# A minibinder on the helix of heat shock factor-binding protein 1

The surface that this binder covered on heat shock factor-binding protein 1 was one long face of a helix, plus a little of the loop beyond it. A stripe of hydrophobic side chains ran along that face, flanked by charged and polar residues. The binder, a 93-residue miniprotein, laid its first two helices along the stripe, with a small contribution from its third.

Target sequence: MTDLRNEIDSDLDQNYSLNSNADPKNMQELTIYVQNLLQNVQDKFQTMSDQIITRIDDMGNRIDDLEKSIADLMNQAGVEGAAPEK

Starting binder sequence: SLPAFQREMLEENSPDIEEILSKIYRIKSGLEILKNSDIPVSTVDSLLSMISDSKKLSREIFGLLGSKEMEKKFENIFSELKTLVEEIKRRNS

Structure prediction before any mutation:
């Protein structure tokens, strides 16, 4: 207990000032830290956005292939009016 | 927030999703016309594979979008397509 109190008096005055946000440099470091956290969140959302868009496009292409397969089958069976528009 | 992001992505992609759904309903109508037709087994198996792959993609898309409603909707319509193709397979056997 005694040794901790003496260390606090000498060194932790500056640490307390850092924790109390009185030093402009500490506020700048906190701002940069928050900006980096926000950037990481933005990057994760951009990755999710890209995954969603890519999968929707892939599903659209697969559904187009299905529709074309059905149209081809109707033509082979002699069924009119089944072909998709251009 | 994540829910706000998912809502925005769903709204932004809604025209493409609705167009895909419209095409799926046309596919269903085509299969209903074809259900009395002779279709080669390899073609039937190809249709089933394409339906399965598309169903998997829909689960991934709506899982990422957090939409259980849309996930169930697409699961149900793909299950209907699968049933139609399997009925064609049974008639041709």
């Amino acid at each position: 207990m005694t040794d901790l109190r003496n260390e606090i008096d000498s060194d932790l005055d500056q640490n307390y000032s850092l924790n109390s946000n009185a030093d402009p440099k500490n506020m700048q470091e906190l701002t940069i830290y928050v900006q980096n956290l926000l950037q990481n969140v933005q990057d994760k959302f951009q990755t999710m956005s890209d995954q969603i868009i890519t999968r929707i496009d892939d599903m659209g292409n697969r559904i187009d292939d299905l529709e074309k397969s059905i149209a081809d089958l109707m033509n082979q069976a002699g069924v009119e009016g089944a072909a998709p528009e251009k | 927030s994540l829910p706000a992001f998912q809502r925005e992505m769903l709204e932004e992609n809604s025209p493409d999703i609705e167009e895909i759904l419209s095409k799926i309903y046309r596919i269903k109508s085509g299969l209903e016309i074809l259900k009395n037709s002779d279709i080669p087994v390899s073609t039937v198996d190809s249709l089933l594979s394409m339906i399965s792959d598309s169903k998997k993609l829909s689960r991934e898309i709506f899982g990422l979008l957090g939409s259980k409603e849309m996930e169930k909707k697409f699961e149900n319509i793909f299950s209907e397509l699968k049933t139609l193709v399997e009925e064609i397979k049974r008639r041709n056997s």

All structures here were computed, and every statement about binding rests on calculation rather than experiment. Each trial made one substitution in the working design, meaning the best design up to that point, and was judged against it.

## Along the hydrophobic stripe

Trial 1, Ser54Trp in the binder's second helix, gave a predicted loss of affinity. The serine had only grazed target Met59, Arg62, Ile63 and Leu66, and the tryptophan variant could not be placed on the target with confidence. Light contact with several neighbours can look like a cavity waiting to be filled, but this space was probably too tight for an indole ring. The starting design was kept.

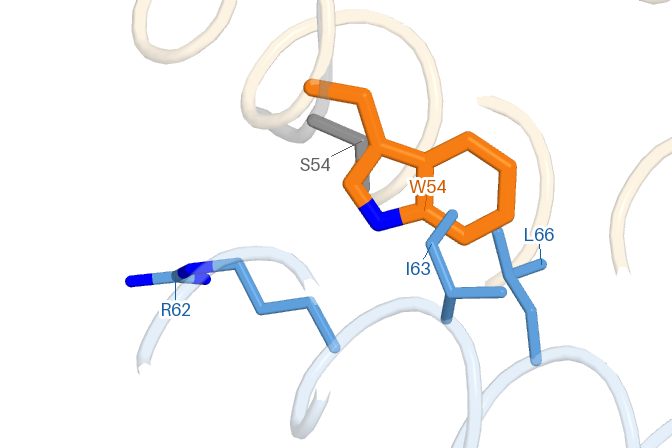
Ser54Trp is laid onto the earlier design's pose, with the old side chain in gray, the new one in orange and target Arg62, Ile63 and Leu66 in blue. Throughout, dashed lines are the polar contacts of just the one model drawn; some don't hold up in repeat predictions, and the text doesn't count them.

With Leu65Tyr in trial 2, predicted binding was weaker. The leucine, near the end of the second helix, had rested against target Ile52. No reliable model of the complex emerged with tyrosine, so its contacts were unknown. A long, rigid ring tipped with a hydroxyl may have been hard to accommodate against a branched hydrocarbon side chain. Leucine stayed for the next trial.

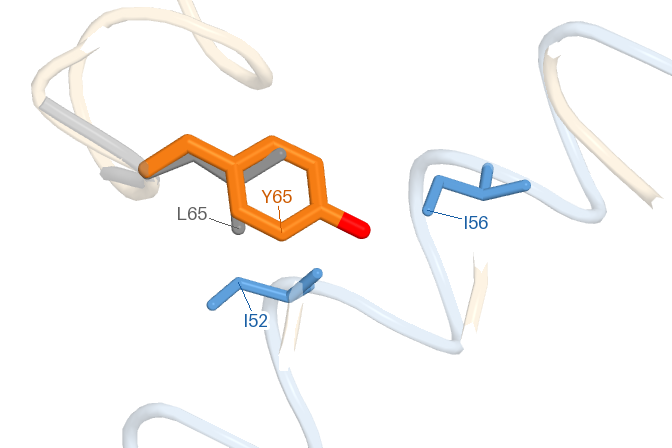
Leu65Tyr is laid onto the earlier design's pose beside target Ile52 and Ile56.

In trial 3, Phe5Ser lowered predicted affinity and was set aside. The phenylalanine, early in the binder's first helix, had covered target Phe45, Met48 and Ser49 at one end of the stripe. With serine, the binder's position became uncertain. Aromatic rings pack well against each other and against methionine, and a small polar side chain presumably left that greasy patch uncovered.

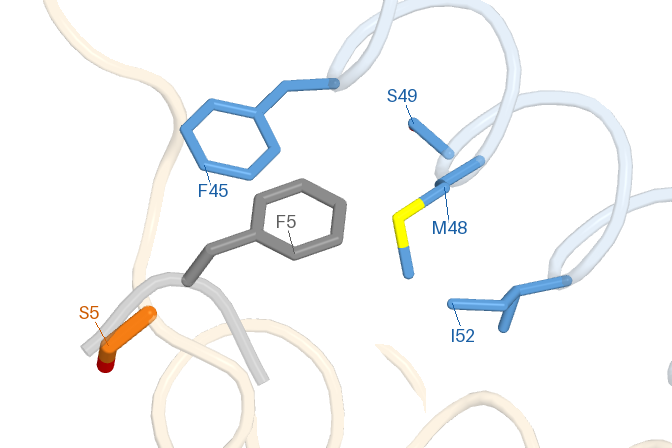
Phe5Ser is laid onto the earlier design's pose near target Phe45, Met48, Ser49 and Ile52.

Trial 4 introduced Ile39Val, and predicted affinity fell. The isoleucine sat in the loop between the binder's first two helices, touching target Leu73, and the valine variant had no dependable pose. Valine is just one carbon smaller, so this contact offered little explanation for the result. The working design was still the starting sequence.

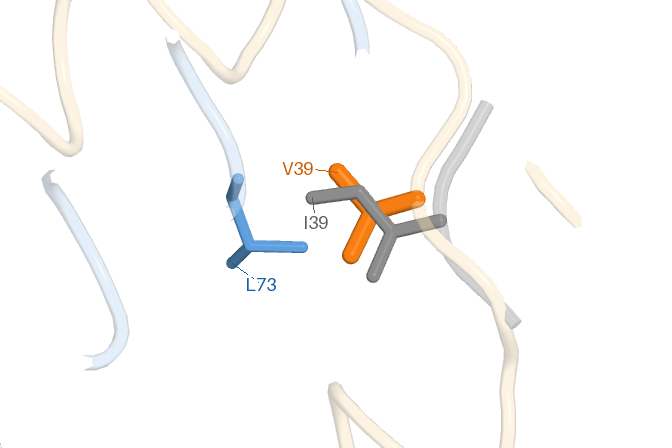
Ile39Val is shown next to target Leu73.

## The patch around Ile52

Leu65Val, in trial 5, produced a large predicted gain. The valine leaned on target Ile52 just as the leucine had, so the contacts alone did not account for the difference. Taken with the tyrosine result, however, it suggested that space at this position was limited, since predicted binding strengthened as the side chain shrank from tyrosine to leucine to valine. A compact hydrophobic residue may have let the helix settle closer to the target. Val65 was carried into the working design.

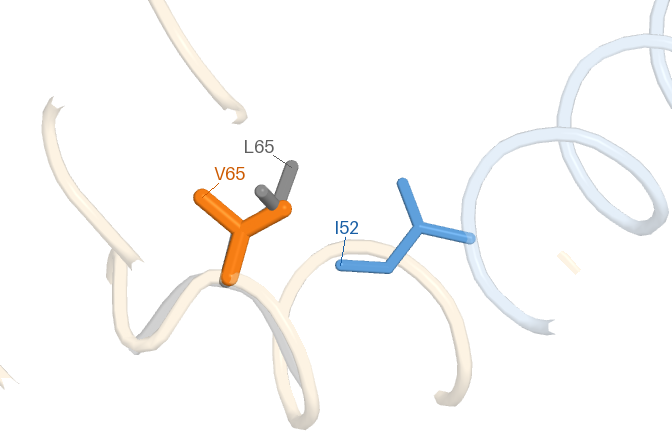
Leu65Val is shown against target Ile52.

Trial 6 tested Leu64Met, one residue earlier, and predicted affinity held steady. Methionine met the same target residues as leucine, Gln51 and Ile52, as might be expected of a hydrophobic side chain of similar volume. Elsewhere, binder Phe5 reached target Ile52 and binder Ile20 reached target Ile63, but these additions brought no clear benefit. Leu64 remained.

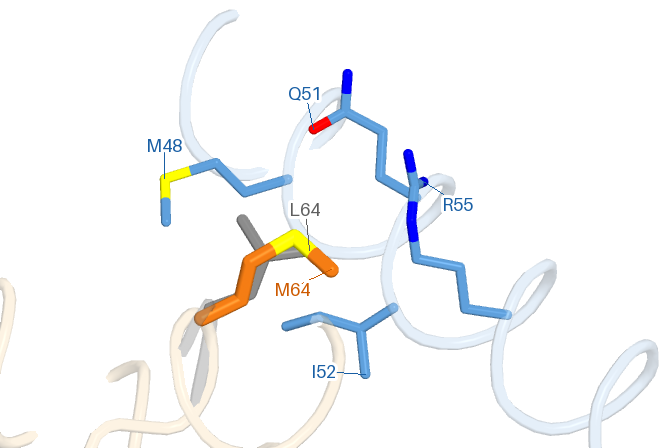
Leu64Met is shown among target Met48, Gln51, Ile52 and Arg55.

## The flanks of the stripe and the Met74 end

Predicted affinity rose in trial 7, with Met50Arg in the binder's second helix. The methionine had lain against target Asp65 and Leu66, where the hydrophobic stripe met its polar border. Arginine kept the packing on Leu66 and formed hydrogen bonds to target Ser69 and the backbone of Asp65. Its hydrocarbon stem and polar tip plausibly suited such a boundary better than methionine did.

The rest of the interface shifted too. Binder Ile20 gained contact with target Ile63, binder Ile39 left target Leu73, and binder Asp53 lost both its packing and its salt bridge with target Arg62. Those lost contacts were evidently dispensable here, which made the earlier Ile39Val result harder still to attribute to Leu73. Arg50 joined Val65 in the working design.

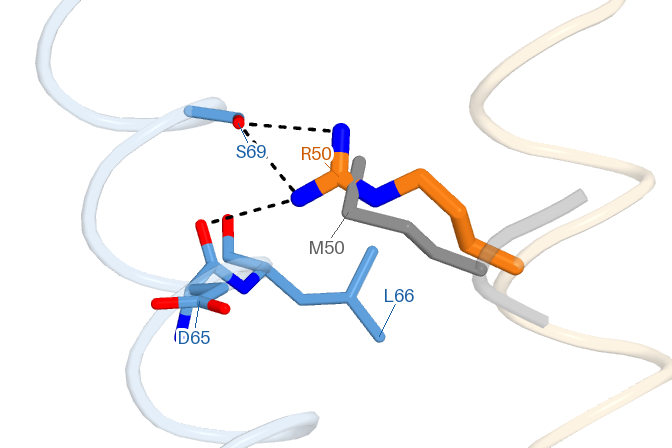
Met50Arg is shown with target Asp65, Leu66 and Ser69.

Trial 8, Ile33Met, made no appreciable difference to predicted binding. At the end of the binder's first helix, both side chains lay against target Met74 and the loop residue Val79. This outer edge of the site apparently accepted a flexible chain as readily as a branched one, and isoleucine was retained.

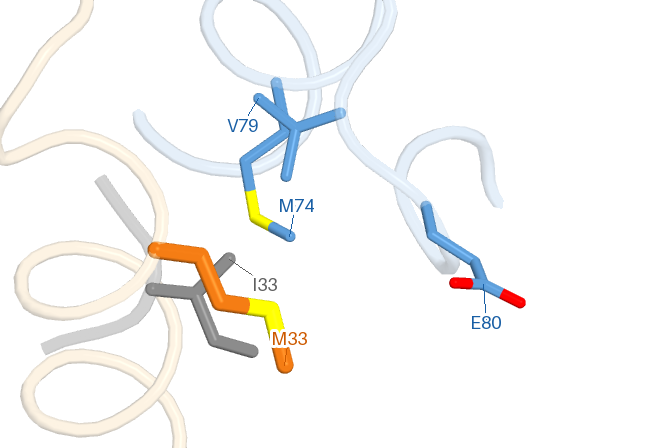
Ile33Met is shown near target Met74, Val79 and Glu80.

For Leu57Val in trial 9, there was neither a predicted gain nor a loss. The leucine, midway along the second helix, had touched target Arg55, Asp58 and Met59. Valine kept Arg55 and Met59 and exchanged Asp58 for Arg62. The same substitution had mattered greatly at binder position 65, but these mostly charged surroundings were perhaps more open and less sensitive to shape. Leu57 stayed.

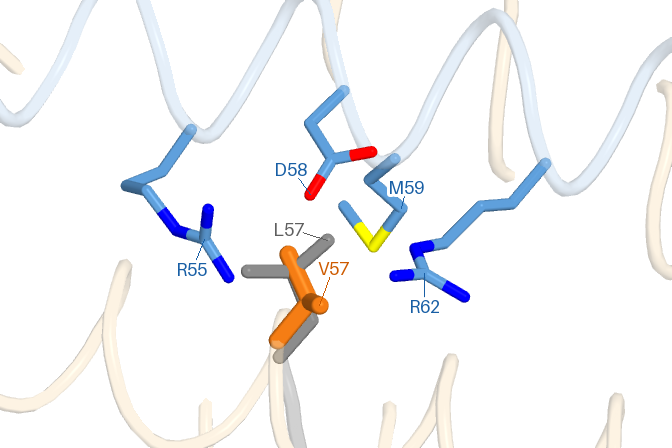
Leu57Val is shown with target Arg55, Asp58, Met59 and Arg62.

Trial 10 made the substitution Arg50Gln, which left predicted affinity about where it was. Glutamine still packed against target Leu66 but lacked arginine's hydrogen bonds to Asp65 and Ser69. Meanwhile, binder Ile39 returned to target Leu73, binder Ile51 met target Leu66, and binder Asp53 regained its salt bridge with target Arg62.

Arginine's hydrogen bonds were therefore not essential, although the recovered contacts may have compensated for them. A reading that fitted methionine, arginine and glutamine alike was that this position preferred a polar tip on a stem able to cover Leu66. The working design kept Arg50.

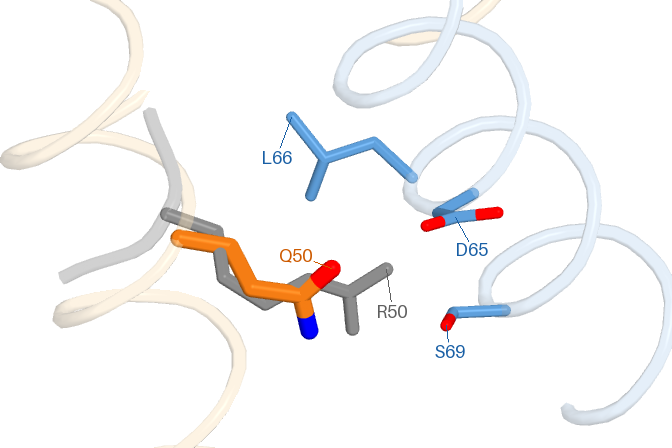
Arg50Gln is shown beside target Asp65, Leu66 and Ser69.

In trial 11, Leu31Arg made predicted binding much weaker. The leucine, in the binder's first helix, had packed against target Ile70, whereas the arginine found no stable contact with the target. Binder Ile27 took up contact with Ile70 and binder Ile39 touched target Leu73, but neither made up the deficit. Arginine had been well received at the polar border, yet here it faced the stripe itself, where it probably cost hydrophobic packing and had no partner for its charge. The substitution was discarded.

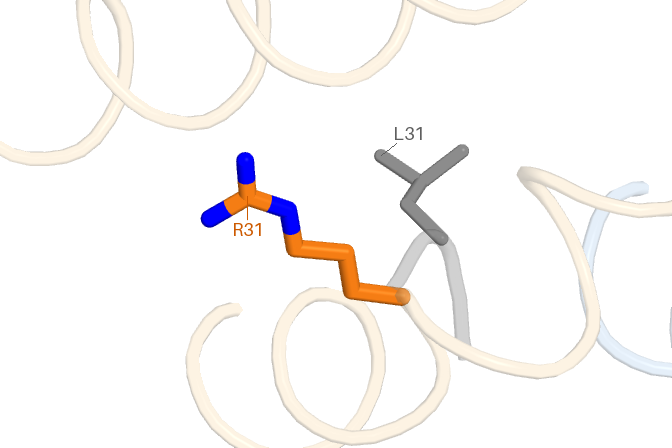
Leu31Arg is shown with the old binder laid onto the new pose, where no target residue is close enough to be drawn.

## Around Arg62, Val79 and Glu67

Leu57Lys, in trial 12, had little effect on predicted affinity. Leucine's packing against target Arg55, Asp58 and Met59 gave way to a positive charge close to target Arg62. Binder Leu2 and Leu64 also lost touch with target Met48 and Gln51, respectively, while binder Asp53 re-formed its salt bridge with Arg62. That bridge, or exposure to water, may have softened the repulsion. As with valine, the position proved forgiving, and leucine was kept.

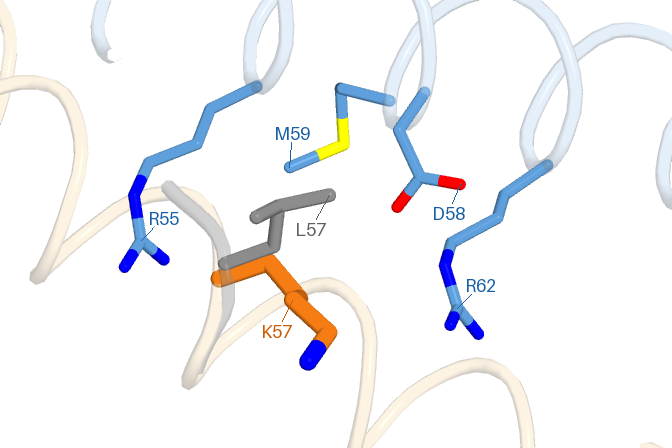
Leu57Lys is shown among target Arg55, Asp58, Met59 and Arg62.

Trial 13 brought Asp53His and essentially unchanged predicted binding. In the working design, this second-helix aspartate only brushed target Arg62. Histidine packed against that arginine and hydrogen-bonded to it, and binder Met9 picked up target Ile53. A hydrogen bond at an exposed edge often earns little because it replaces bonds to water, which may explain the flat result. Asp53 remained.

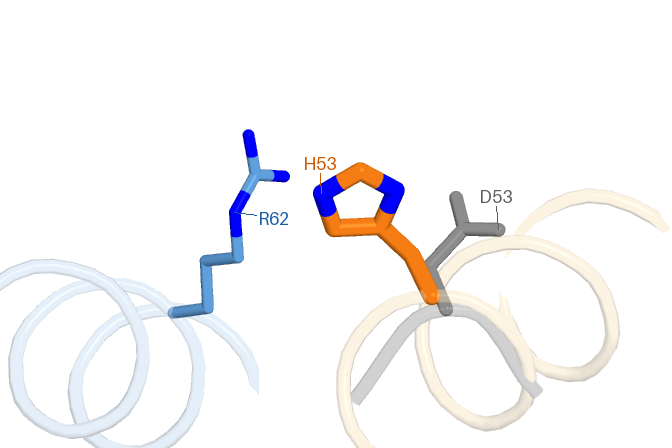
Asp53His is shown next to target Arg62.

Predicted affinity was also level after Ile33Asp in trial 14. The isoleucine had touched target Met74 and Val79, and aspartate kept only Val79. Since both methionine and a short, charged side chain were tolerated, this position probably lay at an exposed margin and contributed little. The substitution was not adopted.

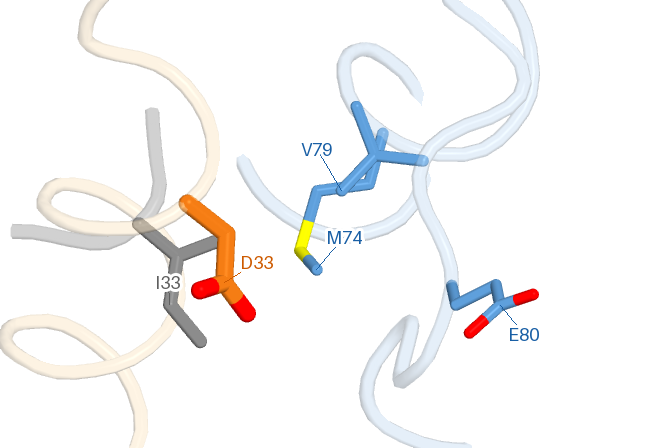
Ile33Asp is shown near target Met74, Val79 and Glu80.

Trial 15, Ile24Val in the binder's first helix, scarcely moved predicted affinity. Valine preserved the packing against target Ile63, and binder Met9 again reached target Ile53. With binder Ile20, Lys23 and Phe78 also surrounding Ile63 in the working design, one carbon seemed easy to spare. Isoleucine stayed in place.

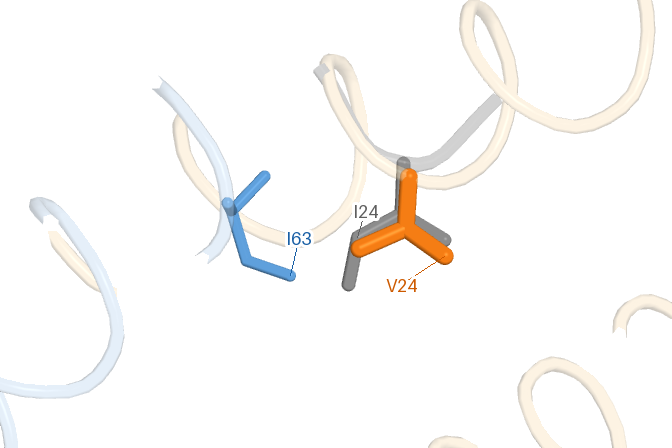
Ile24Val is shown against target Ile63.

With Arg26Lys in trial 16, predicted binding was much the same. The arginine, also in the first helix, had formed a salt bridge with target Glu67, which the slightly shorter lysine hardly reached. The positive charge was preserved, but the close pairing apparently added little. Arg26 was retained.

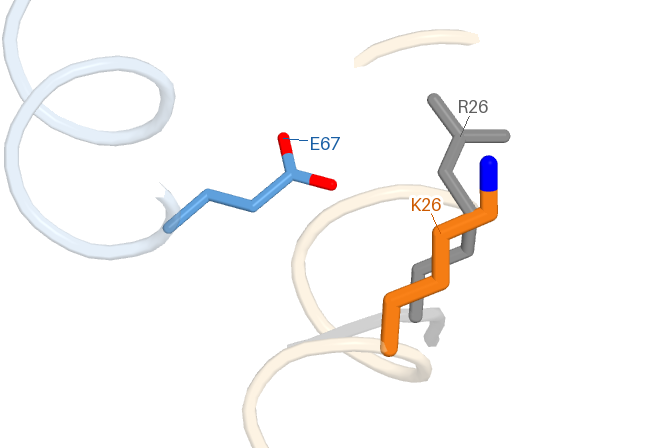
Arg26Lys is shown beside target Glu67.

## The interface as a whole

The best design overall was Met50Arg/Leu65Val. Its modelled interface was confident, and its predicted binding was far stronger than that of the starting design.

Final binder sequence: SLPAFQREMLEENSPDIEEILSKIYRIKSGLEILKNSDIPVSTVDSLLSRISDSKKLSREIFGLVGSKEMEKKFENIFSELKTLVEEIKRRNS

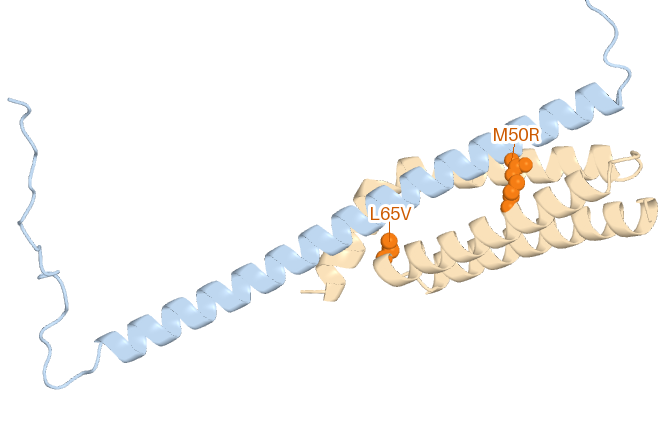
The whole final complex is shown with the target in pale blue, the binder in pale orange and the side chains of binder Arg50 and Val65 as orange spheres.

The predictions favored continuous hydrophobic cover of the target's stripe, from Phe45 to Met74. The clearest preferences were for a large hydrophobic residue such as binder Phe5 over target Phe45 and Met48, a compact one such as binder Val65 against target Ile52, and an aliphatic one such as binder Leu31 on target Ile70. Binder Ile20, Ile27, Leu34, Leu47 and Ile61 also covered the stripe in the model, though they were never varied.

At the border by target Asp65, Leu66 and Ser69, the predictions favored a long side chain with a polar tip at binder position 50, with glutamine serving about as well as arginine. Binder positions 24, 26, 33, 53, 57 and 64 tolerated the replacements tried, and extra contacts there brought no clear predicted gain. The changes to avoid were bulky aromatics at binder positions 54 and 65, a small polar residue at 5, valine at 39 for reasons that remained unclear, and above all a charged side chain such as arginine at 31, facing the hydrophobic stripe.